The target was holo-[acyl-carrier-protein] synthase from Christensenella.

Target sequence: MIIGVGIDSLRIARMENAVKREAFLNRVFTENERRYLNGKKLAAQSAAGMFCAKEAVLKALSLGIIDAKLTDIEILHKTNGAPYAVLHGSLKMEASLHISITHTEETASAVAILEEEGQAK

Starting nanobody, numbered sequentially along the chain: QVQLVESGGGMVQPGGSLRLSCAASGFTFSEYELSWVRRAPGKGPEWVSSILGIRDFPLYADSVKGRFTISRDNAKNTLYLQMNSLKPEDTALYYCAKDKDGSPDDFDDWGQGTQVTVSS

All structures and effects on binding were computed by a predictive model rather than measured.

## Variant 1

The starting nanobody, the first template, received Glu33Arg in CDR1 and Ser50Arg and Leu52Met in CDR2. Glu33 had formed a salt bridge with target Arg21, Ser50 had hydrogen-bonded to that arginine, and Leu52 had rested against target Phe24.

Basically, these substitutions pushed predicted binding sharply downward. The binder could not be placed reliably, plausibly because both new arginines repelled target Arg21.

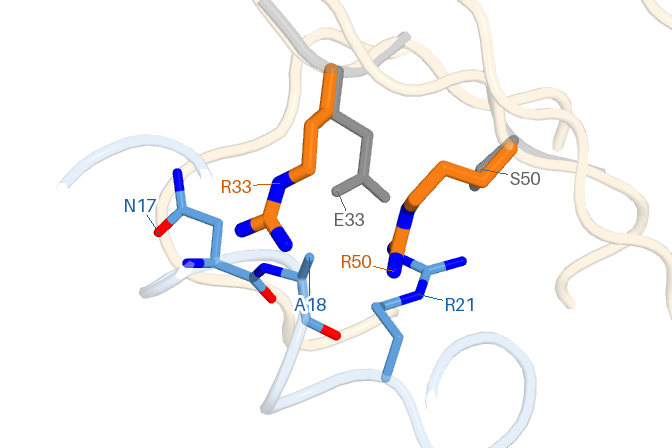
Glu33Arg and Ser50Arg are overlaid on the template's pose near target Asn17, Ala18 and Arg21, with old side chains gray, new ones orange and target residues blue. Throughout, dashed lines are the polar contacts of just the one model drawn; the discussion ignores those that don't recur across predictions.

## Variant 2

Ile54Leu in CDR2 came with Asp101Pro and Gly102Asp in CDR3. Ile54 had nestled among target Leu10, Arg14, Met15 and Phe51. Both CDR3 residues had grazed target Asn17, and Gly102 also target Arg21.

When these entered the template, predicted binding declined steeply. No dependable arrangement emerged; proline may have distorted the loop.

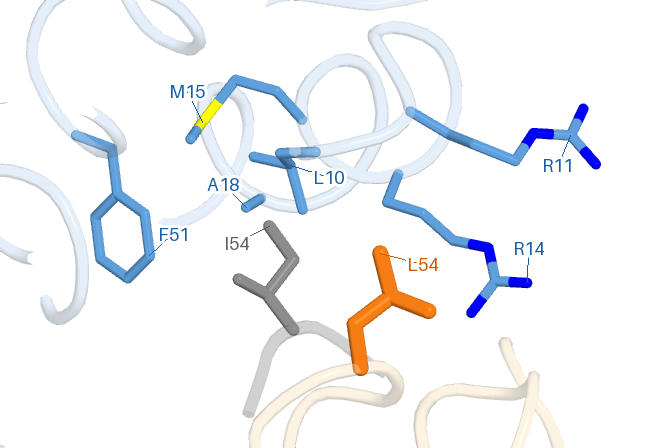
Ile54Leu is overlaid on the template's pose among target Leu10, Arg14, Met15 and Phe51.

## Variant 3

Asp101Tyr alone replaced the aspartate that had brushed target Asn17.

By the model's reckoning, this variant was about as good a binder as the template, which was kept. The tyrosine only skimmed target Asn17, Lys20 and Arg21, suggesting a peripheral position.

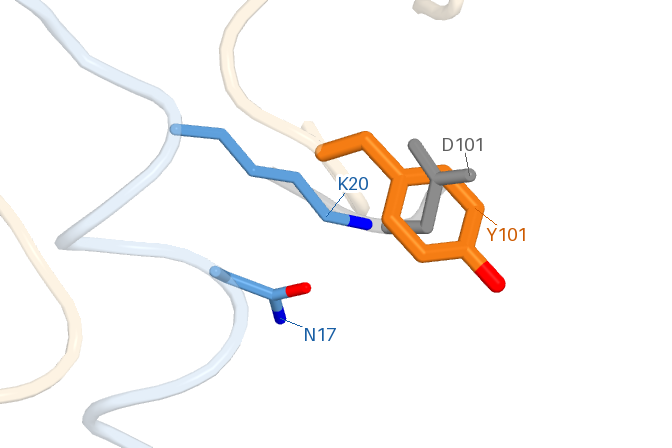
Asp101Tyr appears beside target Asn17 and Lys20.

## Variant 4

Ile54Leu and Gly102Asp returned with Lys100Leu. Ile54 had occupied the largely hydrophobic patch around target Met15, Gly102 had made only glancing contacts, and Lys100 had no consistent partner.

Predicted binding surpassed that of the template, and this variant replaced it. Leu54 traded target Arg14 for Phe24, while neither new CDR3 residue held a contact. Binder Leu52 gained target Ala18, and binder Arg55 lost target Phe51. Leucine may have fitted the patch better, though its effect was not isolated. In hindsight, proline became the likeliest culprit in variant 2.

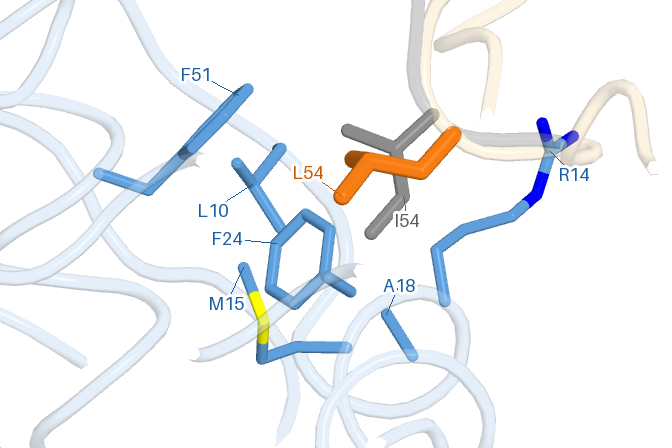
Ile54Leu is shown among target Leu10, Met15, Phe24 and Phe51.

## Variant 5

Glu33Lys, Gly53Asn and Leu59Asp were combined. Glu33 had paired with target Arg21, the Gly53 backbone had hydrogen-bonded to target Arg14, and Leu59 had lain against target Arg21, Ala23 and Phe24.

The prediction was a much looser binder than the template, with no trustworthy placement. Reversing a salt bridge's charge and putting a carboxylate on a hydrophobic surface were both plausible causes.

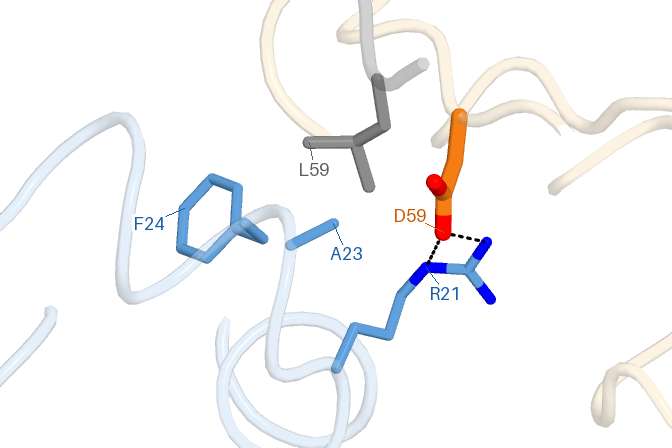
Leu59Asp appears beside target Arg21, Ala23 and Phe24.

## Variant 6

Gly53His and Leu54Tyr altered the glycine bonded to target Arg14 and the leucine touching target Leu10, Met15, Phe24 and Phe51.

The pair was predicted to leave the nanobody far less able to bind. The model found no convincing complex, perhaps because two rings overcrowded the patch.

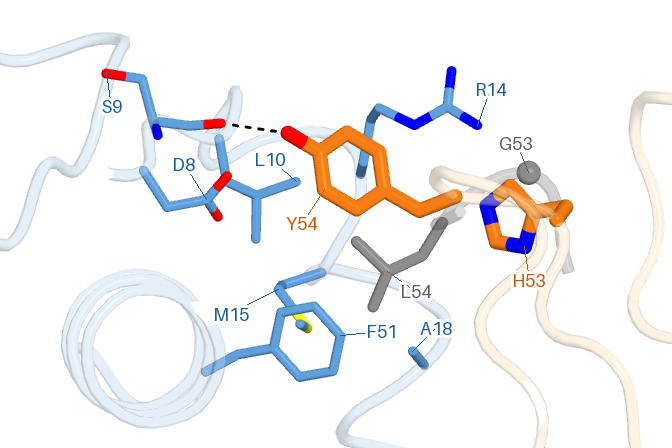
Gly53His and Leu54Tyr are shown near target Leu10, Arg14, Met15 and Phe51.

## Variant 7

Gly53Ala added a methyl group where the binder's backbone had hydrogen-bonded to target Arg14.

In essence, it moved predicted binding upward, and the variant became the template. Ala53 kept the hydrogen bond, and both it and binder Leu54 now leaned against target Arg14. The methyl probably added packing and may have steadied the loop, since alanine is less flexible than glycine.

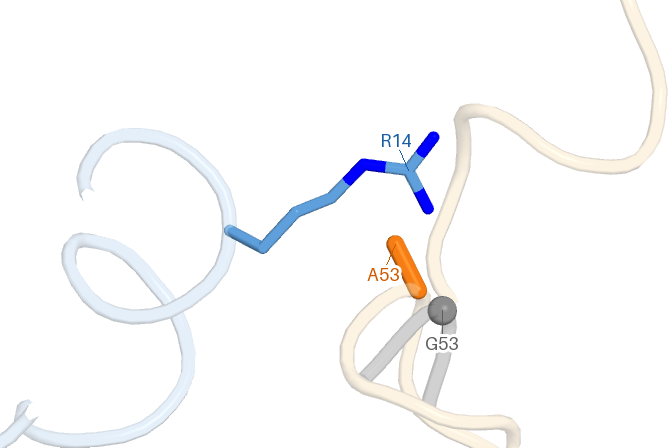
Gly53Ala appears next to target Arg14.

## Variant 8

Ser30Tyr, Leu54Gln and Phe57Val came together. The Ser30 backbone had hydrogen-bonded to target Arg14, Leu54 had filled its hydrophobic patch, and Phe57 had contacted target Phe24, Arg27, Val28, Phe51, Ile65 and Leu70.

With these in the template, computed binding fell drastically, and the binder's position became uncertain. A polar glutamine and a small valine probably sacrificed hydrophobic packing.

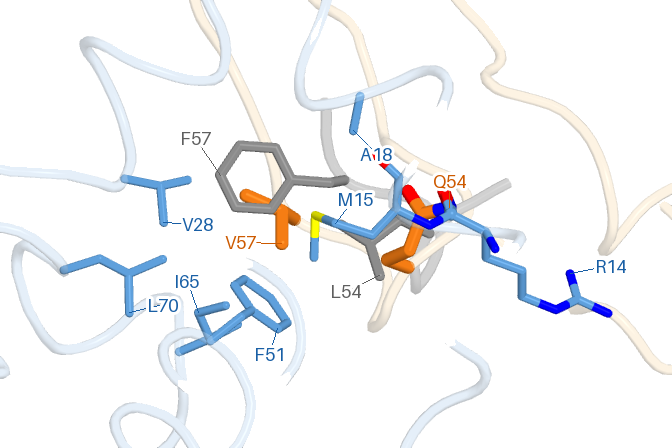
Leu54Gln and Phe57Val are shown with target Met15, Val28, Phe51, Ile65 and Leu70.

## Variant 9

Ser30Tyr was joined by Glu31Gln and Arg55Leu. Ser30 had bonded to target Arg14, which Glu31 only brushed. Arg55 had formed salt bridges with target Asp8 and Glu55 and a hydrogen bond to the backbone of target Ser9.

The model judged this a far weaker binder than the template and could not settle its position. Losing the arginine's charge pairing was a likely contributor.

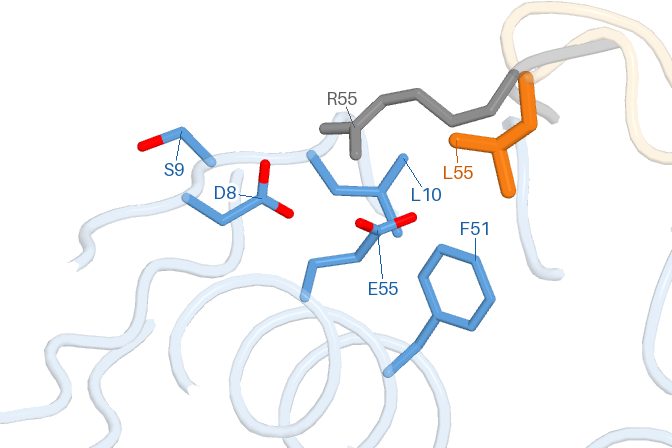
Arg55Leu is overlaid on the template's pose near target Asp8, Ser9 and Glu55.

## Variant 10

Arg55Lys, Phe57Leu and Leu59Thr changed residues that had met, respectively, the target's acidic pair, its hydrophobic surface around Val28, and its Arg21, Ala23 and Phe24.

Modelled binding trailed far behind the template's, without a reliable complex. Lysine kept the charge but lacked arginine's hydrogen-bonding geometry, and the other two lost hydrophobic bulk; any of these could have mattered.

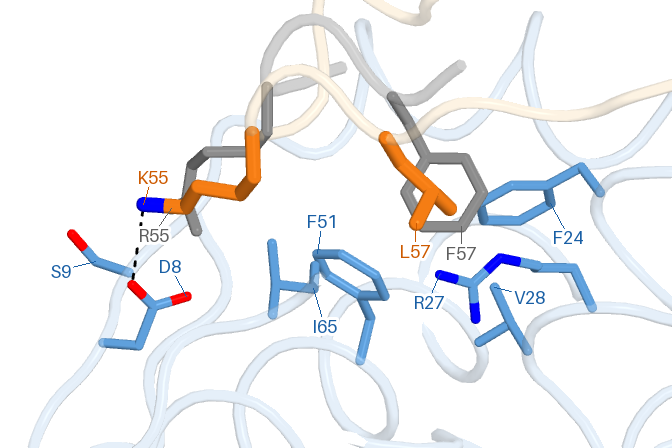
Arg55Lys and Phe57Leu appear with target Asp8, Ser9, Phe24, Val28 and Phe51.

## Variant 11

Ser30Tyr accompanied Leu52Gln and Arg55Gln. Ser30 had bonded to target Arg14, Leu52 had touched target Ala18 and Phe24, and Arg55 had bridged target Asp8 and Glu55.

The computed outcome was a binder much looser than the template. No credible placement remained, possibly because the glutamines supplied neither the hydrophobic surface nor the charge they replaced.

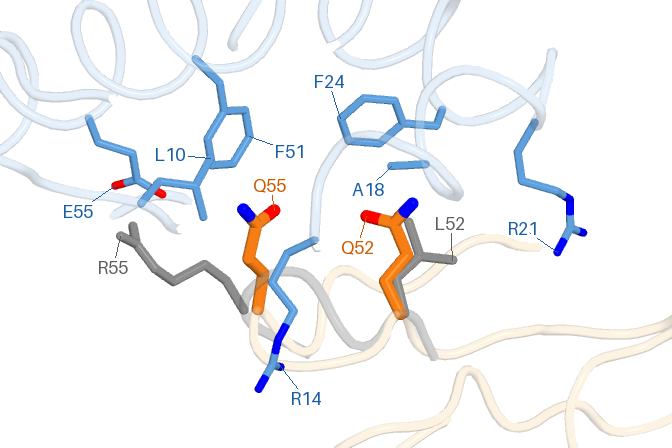
Leu52Gln and Arg55Gln are overlaid on the template's pose near target Ala18, Phe24, Phe51 and Glu55.

## Variant 12

Arg55Met alone removed the binder's partner for target Asp8, Ser9 and Glu55.

It was expected to leave the nanobody much less able to bind. Methionine lay against target Phe51, Glu55 and Ile65 but formed no salt bridges. Binder Leu54 lost target Arg14, binder Phe57 lost target Phe51, and binder Pro58 lost its backbone hydrogen bond to target Arg27. The arginine therefore seemed to anchor the whole loop.

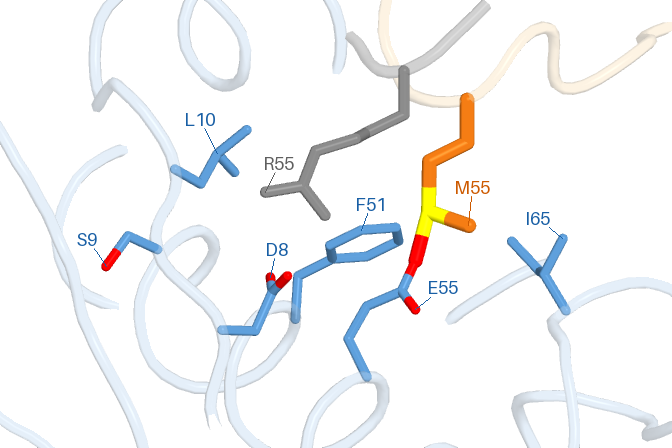
Arg55Met is shown among target Asp8, Ser9, Phe51, Glu55 and Ile65.

## Variant 13

Ser50Arg and Leu59Ile changed two neighbors of target Arg21: the serine had hydrogen-bonded to it, and the leucine had touched it along with target Ala23 and Phe24.

Put simply, they drove predicted binding far down, leaving the complex unresolved. As in variant 1, a bulky positive residue facing target Arg21 was suspect, though never tested alone.

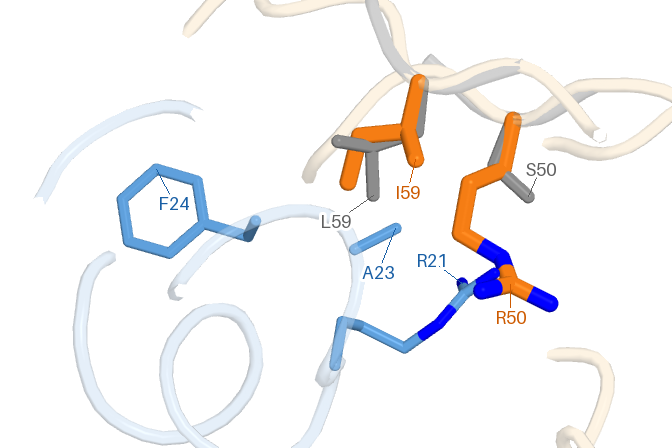
Ser50Arg and Leu59Ile are overlaid on the template's pose beside target Arg21, Ala23 and Phe24.

## Variant 14

Phe57Leu alone replaced the ring that had reached target Phe24, Arg27, Val28, Phe51, Ile65 and Leu70.

Once it was introduced, predicted binding declined. Leucine retained only target Phe24, Arg27 and Ile65. Binder Trp47 and Arg55 gained packing, while binder Leu52 and Leu54 lost some. Leucine was apparently too small to fill the ring's space.

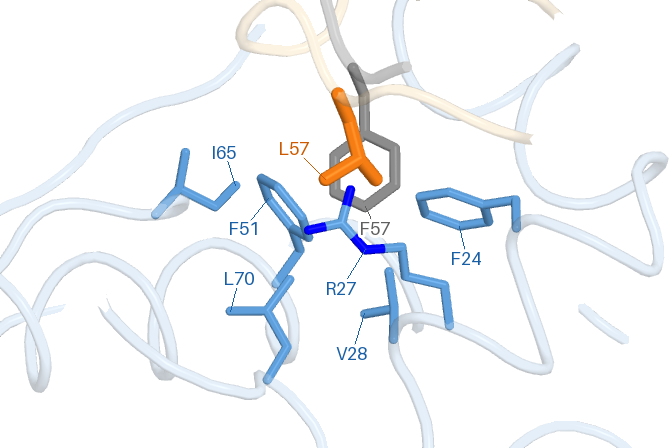
Phe57Leu appears among target Phe24, Arg27, Val28, Phe51, Ile65 and Leu70.

## Variant 15

Glu33Asp shortened the acid paired with target Arg21, and Ala53Ser added a hydroxyl to the residue against target Arg14.

In the model's estimation, this variant roughly matched the template, which stayed. Asp33 kept the salt bridge, and Ser53 still touched target Arg14 but lost the backbone hydrogen bond. Both substitutions seemed mild enough to be tolerated.

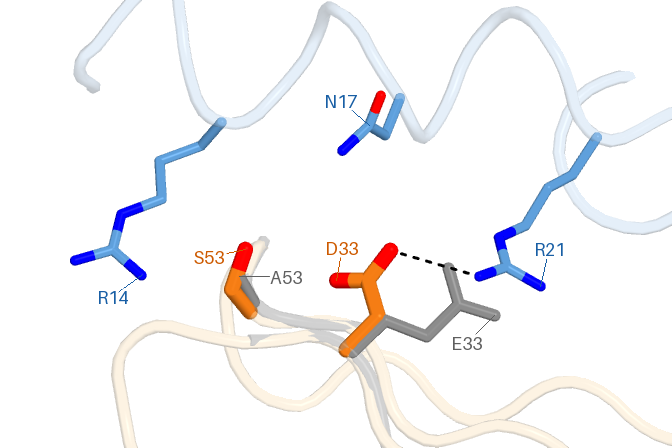
Glu33Asp and Ala53Ser are shown with target Arg14, Asn17 and Arg21.

## Variant 16

Tyr32Ala was paired with Glu33Asp. Tyr32 had made no lasting target contact, whereas Glu33 had bridged to target Arg21.

Computed binding exceeded the template's, and both substitutions were kept. Ala32 had no steady partner, and Asp33 lost the salt bridge, merely grazing target Asn17. These contacts did not explain the gain. Comparison with variant 15 hinted at Tyr32Ala, but the two also differed at binder position 53.

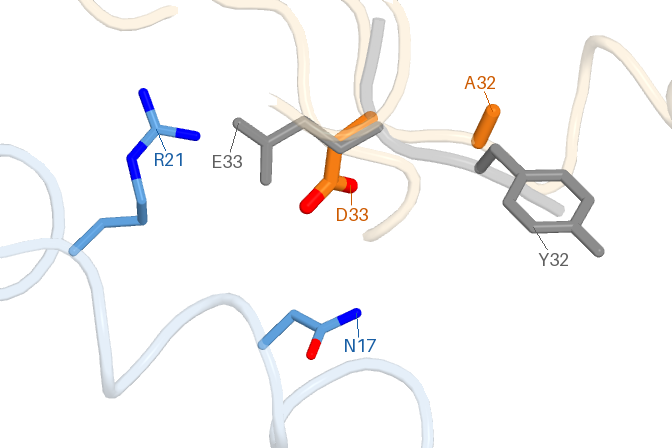
Tyr32Ala and Glu33Asp appear near target Asn17 and Arg21.

## What the predictions favored

Variant 16 was the best design overall, predicted to bind far better than the start. It carried Tyr32Ala, Glu33Asp, Gly53Ala, Ile54Leu, Lys100Leu and Gly102Asp.

Final sequence: QVQLVESGGGMVQPGGSLRLSCAASGFTFSEADLSWVRRAPGKGPEWVSSILALRDFPLYADSVKGRFTISRDNAKNTLYLQMNSLKPEDTALYYCAKDLDDSPDDFDDWGQGTQVTVSS

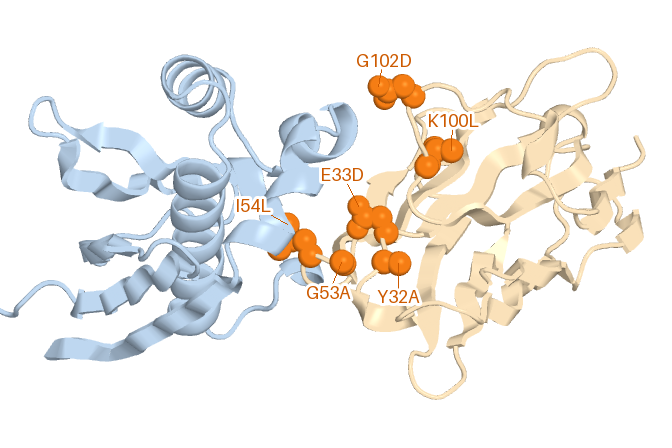
The final complex shows the target in pale blue and the binder in pale orange, with side chains that differ from the start as orange spheres.

The predictions favored an interface carried by the binder's CDR2. Single substitutions gave the clearest evidence: arginine at 55 for target Asp8, Ser9 and Glu55, a large aromatic residue at 57 for the hydrophobic surface, and a small side chain such as alanine at 53. Binder leucines at 52, 54 and 59 surrounded target Phe24, while binder Ser50 and the Pro58 backbone hydrogen-bonded to target Arg21 and Arg27, respectively. An acid at binder position 33 was retained, although its salt bridge appeared dispensable.

The predictions disfavored removing the charge of binder Arg55 or shrinking binder Phe57. Less certainly, because these changes came in combinations, they argued against positive charge at binder positions 33 and 50, bulky rings at 53 and 54, polar replacements for the CDR2 leucines, and proline at 101.